The starting design was a nanobody modelled against 5-formyltetrahydrofolate cyclo-ligase from Desulfonatronum. It sat along a helix near the target's N-terminus, with CDR3 reaching into the neighbouring loops. All structures and rankings here were computed, and none has been checked by experiment.

Target: MDKAALRRGLRVRREASAAAPAVHELIHHQVRGLPEWARILGGSRTVLVYLPLPGEVDTWPLIRELWGRGARTLAPCCCPERSGEMDFLEFQSADELVPGRYDILEPDRQICRLCAPRDADAVLVPALAFDRDGYRLGFGGGYYDRLLSRLDPHILAIGLTFHDTLLDRLPREAHDQPVRVVCTERETIRPQR

Starting nanobody: QVKLQESGGGLVQPGGSLRLSCASSVPISRFDINGWYRQAPGKQRELVAGISSEGFTVYADSVKGRFTISRDDAKNTVFLQMNSLTTEDTAVYYCNANGYVGRIITRYWGQGTQVTVSS

Predicted structure:
């Protein structure tokens, strides 16, 4: 099965979970159970977040919690000059978001500060699927593969996916980097590899 | 312009069966996912079943074992076979098609067809 067919199957598998608010709440509970998350909330920390699209794990409750505890959040913004690249901008409220490319919300470049992603203490990582070794199948653009390759290997990379899109093993390439933690609505996985 | 048209709804007794059809004005092979949602009065629209172009399927827990989604690409039609119906299945059923460009979903919806399960 090629990756395109695998992605289509996984998109179908996640539809029921993505539509259920209780599933997202259970995922948030798993994240809040991480000792590393408690340390982020206890200090002035910086977290790279993604702004969720339909079908993705909803990060908004986690983002609001980070703000309530004084953490900084950086969100991706499409680079207008280079296809396939992301800038990260600090934002402090939903009011600072504007429609960007393809009407996807992104931080307003006129009011939000451009920040280097390596300043972050943690990153929330979306994917279409994760496996139990912490590898992911993305959406085909390579954005998070490039991001993770440039970050400190010790950064707390937290993968968010649904139980139905957590697989035993995904196809992988030699230079793929796994995330350190994967959270689903049923479990938290800390891969040993 | 993509148009989706549902048919096959109606009134049925508990324990009965219905087959819903969704005709597409364009080849259904253009979409990544075709599916069915339903909405009962006062409730949010919920997924019933989905099918990929490769035939991979998903079902809501409430319909597993009773409902079967299928597709006929030559006829540009997606079907939902509904067996062992209960009053809890009463809803407007909507045909749905999704296309993906990376993370972006474009969703297309039919007008809906009423299914009523009643004595």
């Amino acid at each position: 099965m090629d990756k395109a067919a695998l992605r289509r199957g996984l998109r179908v598998r996640r539809e029921a979970s993505a539509a259920a608010p209780a599933v997202h709440e259970l995922i948030h509970h798993q994240v809040r159970g991480l000792p590393e998350w408690a340390r982020i909330l206890g200090g002035s920390r910086t977290v790279l977040v993604y702004l969720p699209l339909p079908g993705e794990v909803d990060t908004w409750p986690l983002i609001r919690e980070l703000w309530g505890r004084g953490a900084r959040t950086l969100a991706p913004c499409c680079c207008p000059e280079r296809s396939g690249e992301m800038d990260f901008l600090e934002f402090q409220s939903a009011d600072e978001l504007v429609p960007g490319r393809y009407d996807i919300l992104e931080p307003d470049r006129q009011i939000c500060r451009l920040c280097a992603p390596r300043d972050a203490d943690a990153v929330l990582v979306p994917a279409l699927a994760f496996d139990r070794d912490g590898y992911r199948l993305g959406f085909g653009g390579g954005y998070y593969d490039r991001l993770l390759s440039r970050l400190d290997p010790h950064i707390l990379a937290i993968g968010l996916t649904f139980h139905d899109t957590l697989l035993d093993r995904l196809p992988r390439e030699a230079h793929d980097q796994p995330v350190r933690v994967v959270c689903t609505e049923r479990e938290t996985i800390r891969p040993q590899r | 312009q993509v148009k989706l048209q549902e048919s096959g709804g109606g009134l049925v007794q508990p324990g009965g069966s219905l087959r819903l059809s969704c005709a597409s004005s364009v080849p259904i092979s253009r979409f990544d996912i075709n599916g069915w949602y339903r909405q009962a009065p006062g409730k949010q629209r919920e997924l019933v079943a989905g099918i990929s172009s490769e035939g991979f399927t998903v079902y809501a827990d409430s319909v597993k074992g009773r409902f079967t989604i299928s597709r006929d690409d030559a006829k540009n039609t997606v079907f939902l076979q509904m067996n062992s119906l209960t009053t809890e299945d009463t809803a407007v059923y909507y045909c749905n098609a999704n296309g993906y460009v990376g993370r972006i979903i474009t969703r297309y919806w039919g007008q809906g067809t009423q299914v009523t399960v009643s004595s």

Residues are numbered sequentially along each chain, without an antibody numbering scheme. The binder's CDR1 and CDR2 covered the target helix around R8 and V12, while binder Y37, N98 and R107 converged on target E15. Further along, binder R103 lay among target L51, L53, E56 and F139. Each candidate changed one binder residue in the best design so far and was compared with that design.

The first candidate, R107Q in CDR3, ranked worse. Arginine had formed a salt bridge with target E15, and with neutral glutamine the complex could not be placed reliably. Losing the positive charge may have been responsible.

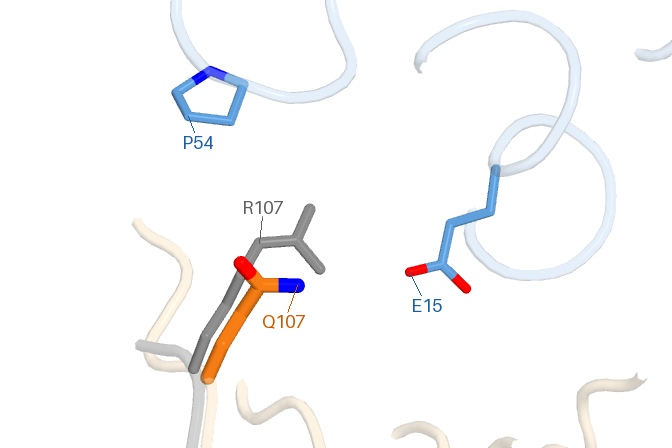
R107Q near target E15 and P54, with the old side chain in gray, the new one in orange and target residues in blue. These views use one predicted model apiece and draw its polar contacts as dashes; the text follows the consensus of the predictions, so the two can differ.

D32L, in CDR1, decreased predicted affinity. Aspartate had rested against target R8, and leucine gave no trustworthy binding arrangement. A small acidic side chain plausibly suits this arginine-rich stretch of helix.

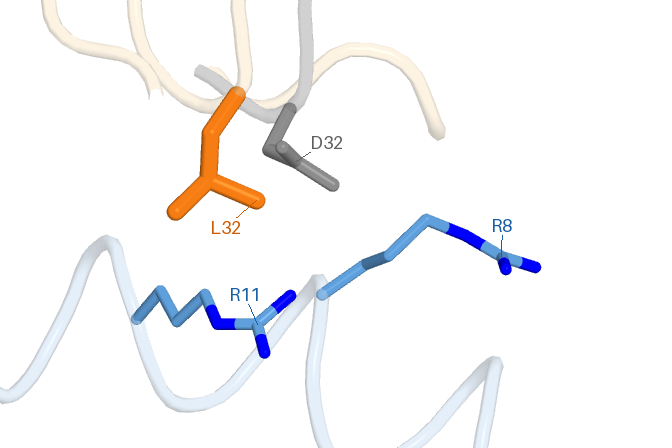
D32L beside target R8 and R11.

With S53L in CDR2, predicted affinity increased, and the mutation was kept. Serine's hydrogen bond to target R8 gave way to leucine packing against the same residue. Binder D32 also gained a salt bridge to R8, while binder I33 lost touch with target E15. Arginine has a hydrocarbon stem beneath its charged tip, and covering that stem may have been worth more than the hydrogen bond.

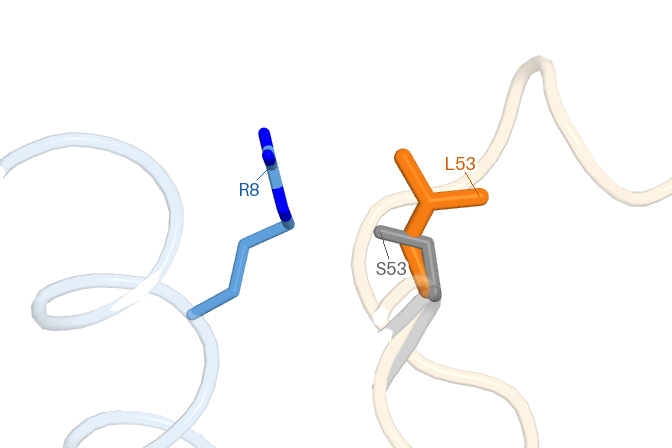
S53L next to target R8.

F56V, also in CDR2, ranked better and was carried forward. Phenylalanine had touched target M1 and G9 in the preceding model, whereas valine kept only G9. The new D32 salt bridge disappeared, as did binder E54's packing against target R8. These losses don't explain the gain, though a compact side chain may fit the helix more easily.

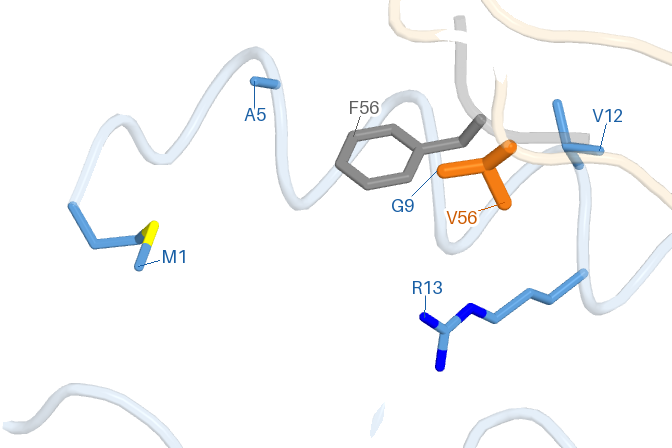
F56V with target M1, A5, G9, V12 and R13.

The neighbouring CDR2 mutation S52Q ranked far worse. Serine had been tucked against target R8, and glutamine left the binding mode uncertain. There may be too little room here for a longer side chain.

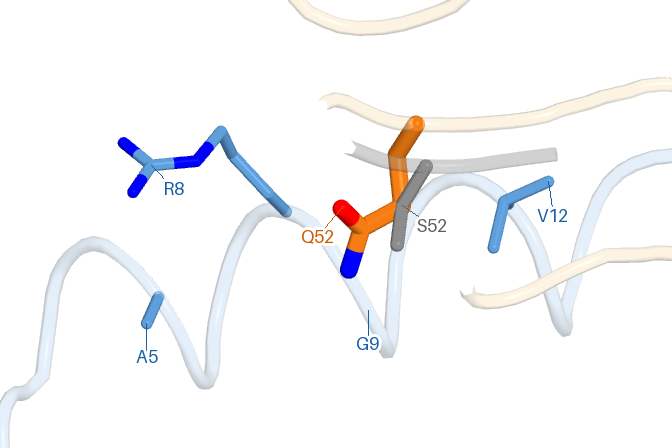
S52Q among target A5, R8, G9 and V12.

N98K, at the base of CDR3, increased predicted affinity and joined the design. Asparagine by now only grazed target E15, but the longer, positively charged lysine formed a salt bridge with it. Binder Y37 lost its hydrogen bond to E15 and binder R107 its salt bridge, so lysine seems to have taken over as the glutamate's main partner.

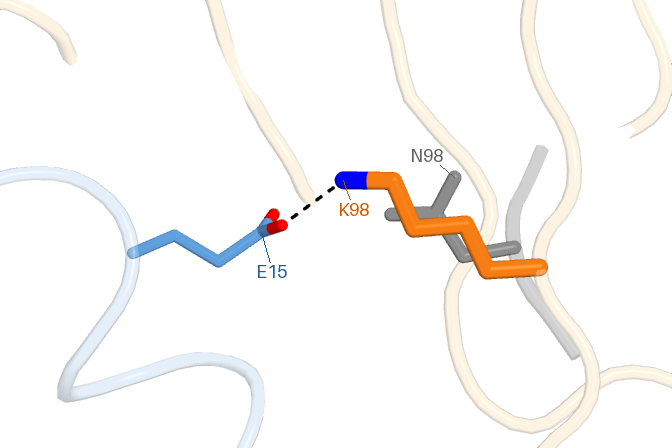
N98K beside target E15.

Predicted affinity decreased sharply with Y100D in CDR3. Tyrosine had lain against target R11. Aspartate kept that contact and added a salt bridge, and binder Y37 regained its bond to target E15. However, binder I33 came away from E15, and binder V56 from target V12, which it had come to touch. The charge pair apparently could not replace the broad aromatic ring and the surrounding packing.

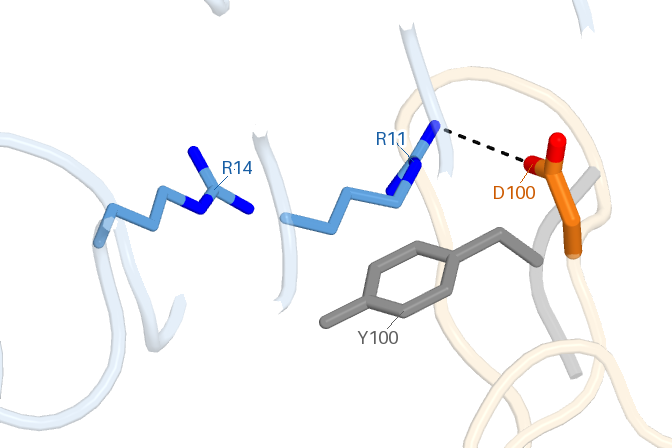
Y100D with target R11 and R14.

Back in CDR1, D32E ranked worse. Glutamate stayed against target R8 and reached R11 for a salt bridge, while binder V56 lost contact with target V12. Both leucine and glutamate had now fallen short, suggesting that aspartate's short length mattered and that negative charge alone was not enough.

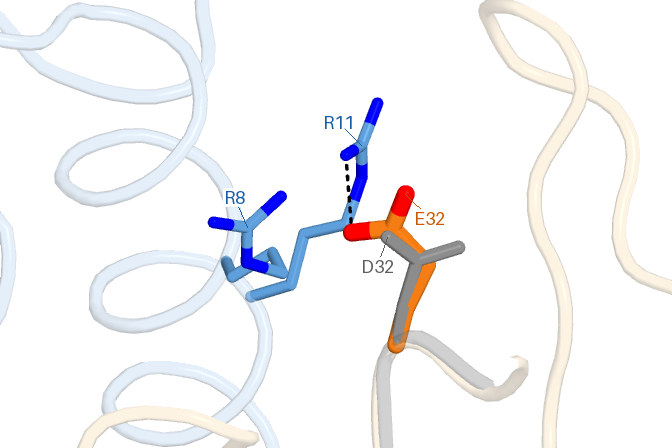
D32E alongside target R8 and R11.

R103H, in CDR3, brought a large decrease in predicted affinity. Arginine had hydrogen-bonded to the backbone of target L51, packed against L53 and F139, and formed a salt bridge with E56. Histidine touched only target F139 and I104. Binder I33, V56 and I104 each lost a packing contact too. Shorter and mostly uncharged, histidine probably could not span this partly hydrophobic, partly acidic site.

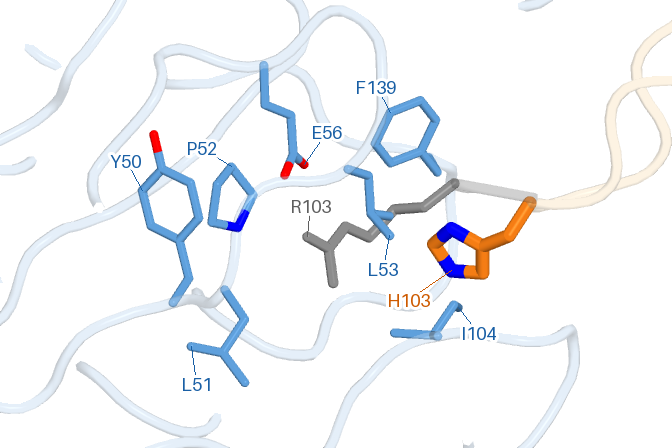
R103H surrounded by target Y50, L51, P52, L53, E56, I104 and F139.

At the same position, R103E ranked worse. Glutamate preserved the packing with target L53 and F139 and found a salt bridge to target R14, while binder E54 settled back against target R8. But the L51 backbone bond was gone, and a negative charge now sat close to target E56. Both replacements point to arginine's combination of reach, charge and hydrogen-bond donors.

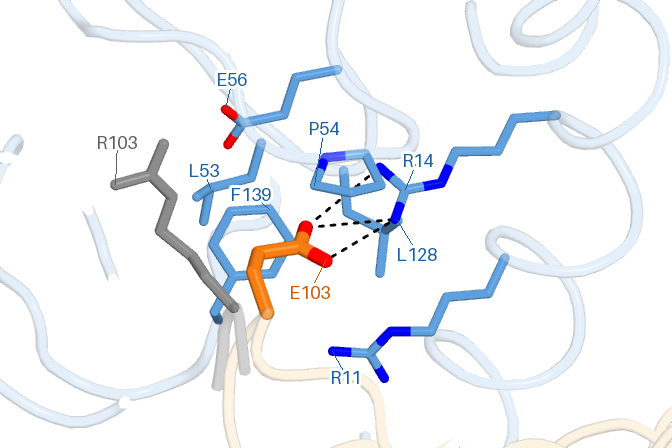
R103E with target R11, R14, L53, P54, E56, L128 and F139.

R107K left predicted affinity essentially unchanged and was not adopted. Arginine now merely brushed target P54, and lysine made no consistent contact. Unlike the earlier glutamine, lysine retained the charge. It was also tested after K98 had taken over at target E15, so either difference could account for the tolerance.

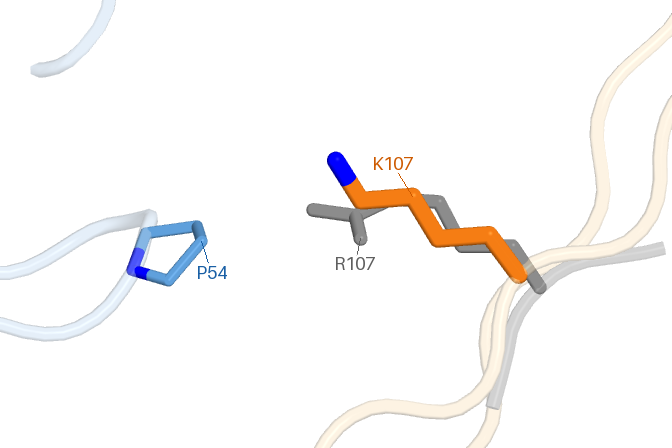
R107K near target P54.

The CDR3 mutation I105Q ranked better and was retained. Isoleucine no longer had a persistent target contact, and glutamine only skimmed target E15 and P54. The clearer changes were nearby: binder Y37 recovered its hydrogen bond to E15, and binder Y100 gained one to target R14. The benefit may have been indirect, with a polar residue helping its neighbours settle.

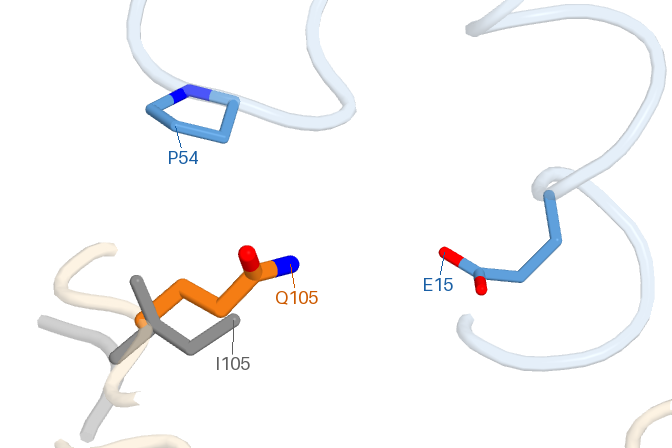
I105Q with target E15 and P54.

Y100S decreased predicted affinity. Tyrosine had packed against target R11 and hydrogen-bonded to R14, whereas serine both touched and bonded to R11 but did not reach R14. Binder D32 picked up contact with R11, and binder K98 lost its packing against target E15. As with aspartate, a new polar interaction seemed a poor exchange for the ring.

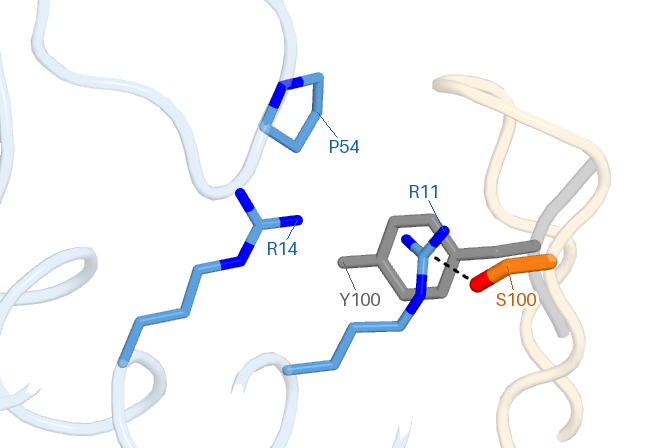
Y100S beside target R11, R14 and P54.

V56Y, in CDR2, ranked worse. Valine had contacted target G9 and V12, but the larger tyrosine touched only G9. Valine had now outranked both phenylalanine and tyrosine, consistent with a spot that suits a small hydrophobic side chain.

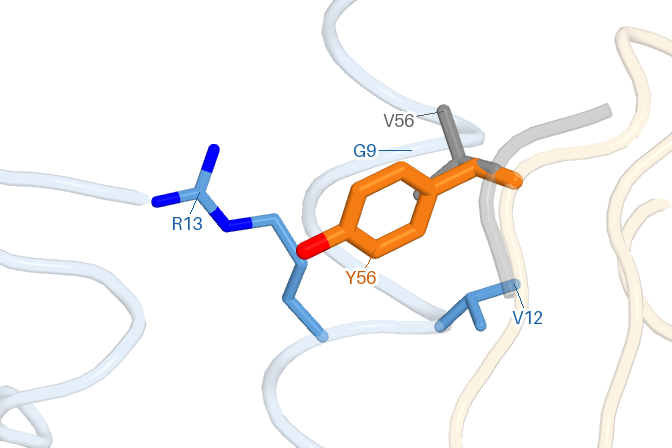
V56Y with target G9, V12 and R13.

With G50H in CDR2, predicted affinity decreased. Glycine had been in faint contact with target V12. Histidine made a hydrogen bond to target E15, but binder Y37 lost its own bond to that residue and binder L47 separated from target A16. The added bulk may have disturbed the framework's fit against the helix.

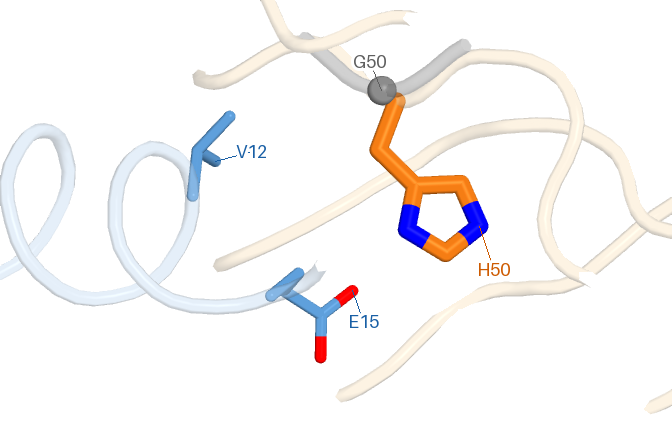
G50H near target V12 and E15.

The best design overall was S53L/F56V/N98K/I105Q. It ranked far better than the start, and its interface was predicted with confidence.

Final nanobody: QVKLQESGGGLVQPGGSLRLSCASSVPISRFDINGWYRQAPGKQRELVAGISLEGVTVYADSVKGRFTISRDDAKNTVFLQMNSLTTEDTAVYYCNAKGYVGRIQTRYWGQGTQVTVSS

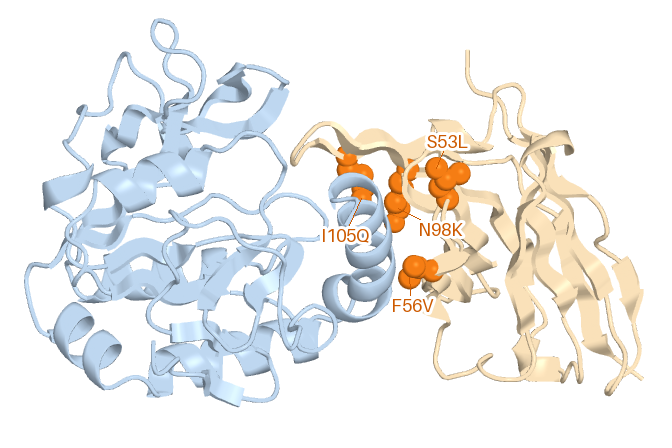
The whole final complex, with the target in pale blue, the binder in pale orange and side chains that differ from the start as orange spheres.

For this target, the predictions favor a close fit along the helix. Around target R8, that means a short aspartate at binder position 32, a small serine at 52 and leucine at 53, with binder E54 supplying a salt bridge. Target G9 and V12 suit a compact valine at binder 56, with binder I33 and V58 also covering V12. Target E15 pairs with lysine at binder 98 and accepts a hydrogen bond from framework Y37.

Elsewhere in CDR3, the predictions favor tyrosine at 100, lying against target R11 and bonding to R14, and arginine at 103, linking the target's L51 backbone, L53, F139 and E56. Polar glutamine is preferred to isoleucine at 105, and 107 tolerates arginine or lysine. They argue against extra bulk at binder 32, 50, 52 and 56, and against giving up Y100 or R103. A new salt bridge to the helix's arginines is no guarantee: Y100D, D32E and R103E each made one, and each decreased predicted affinity.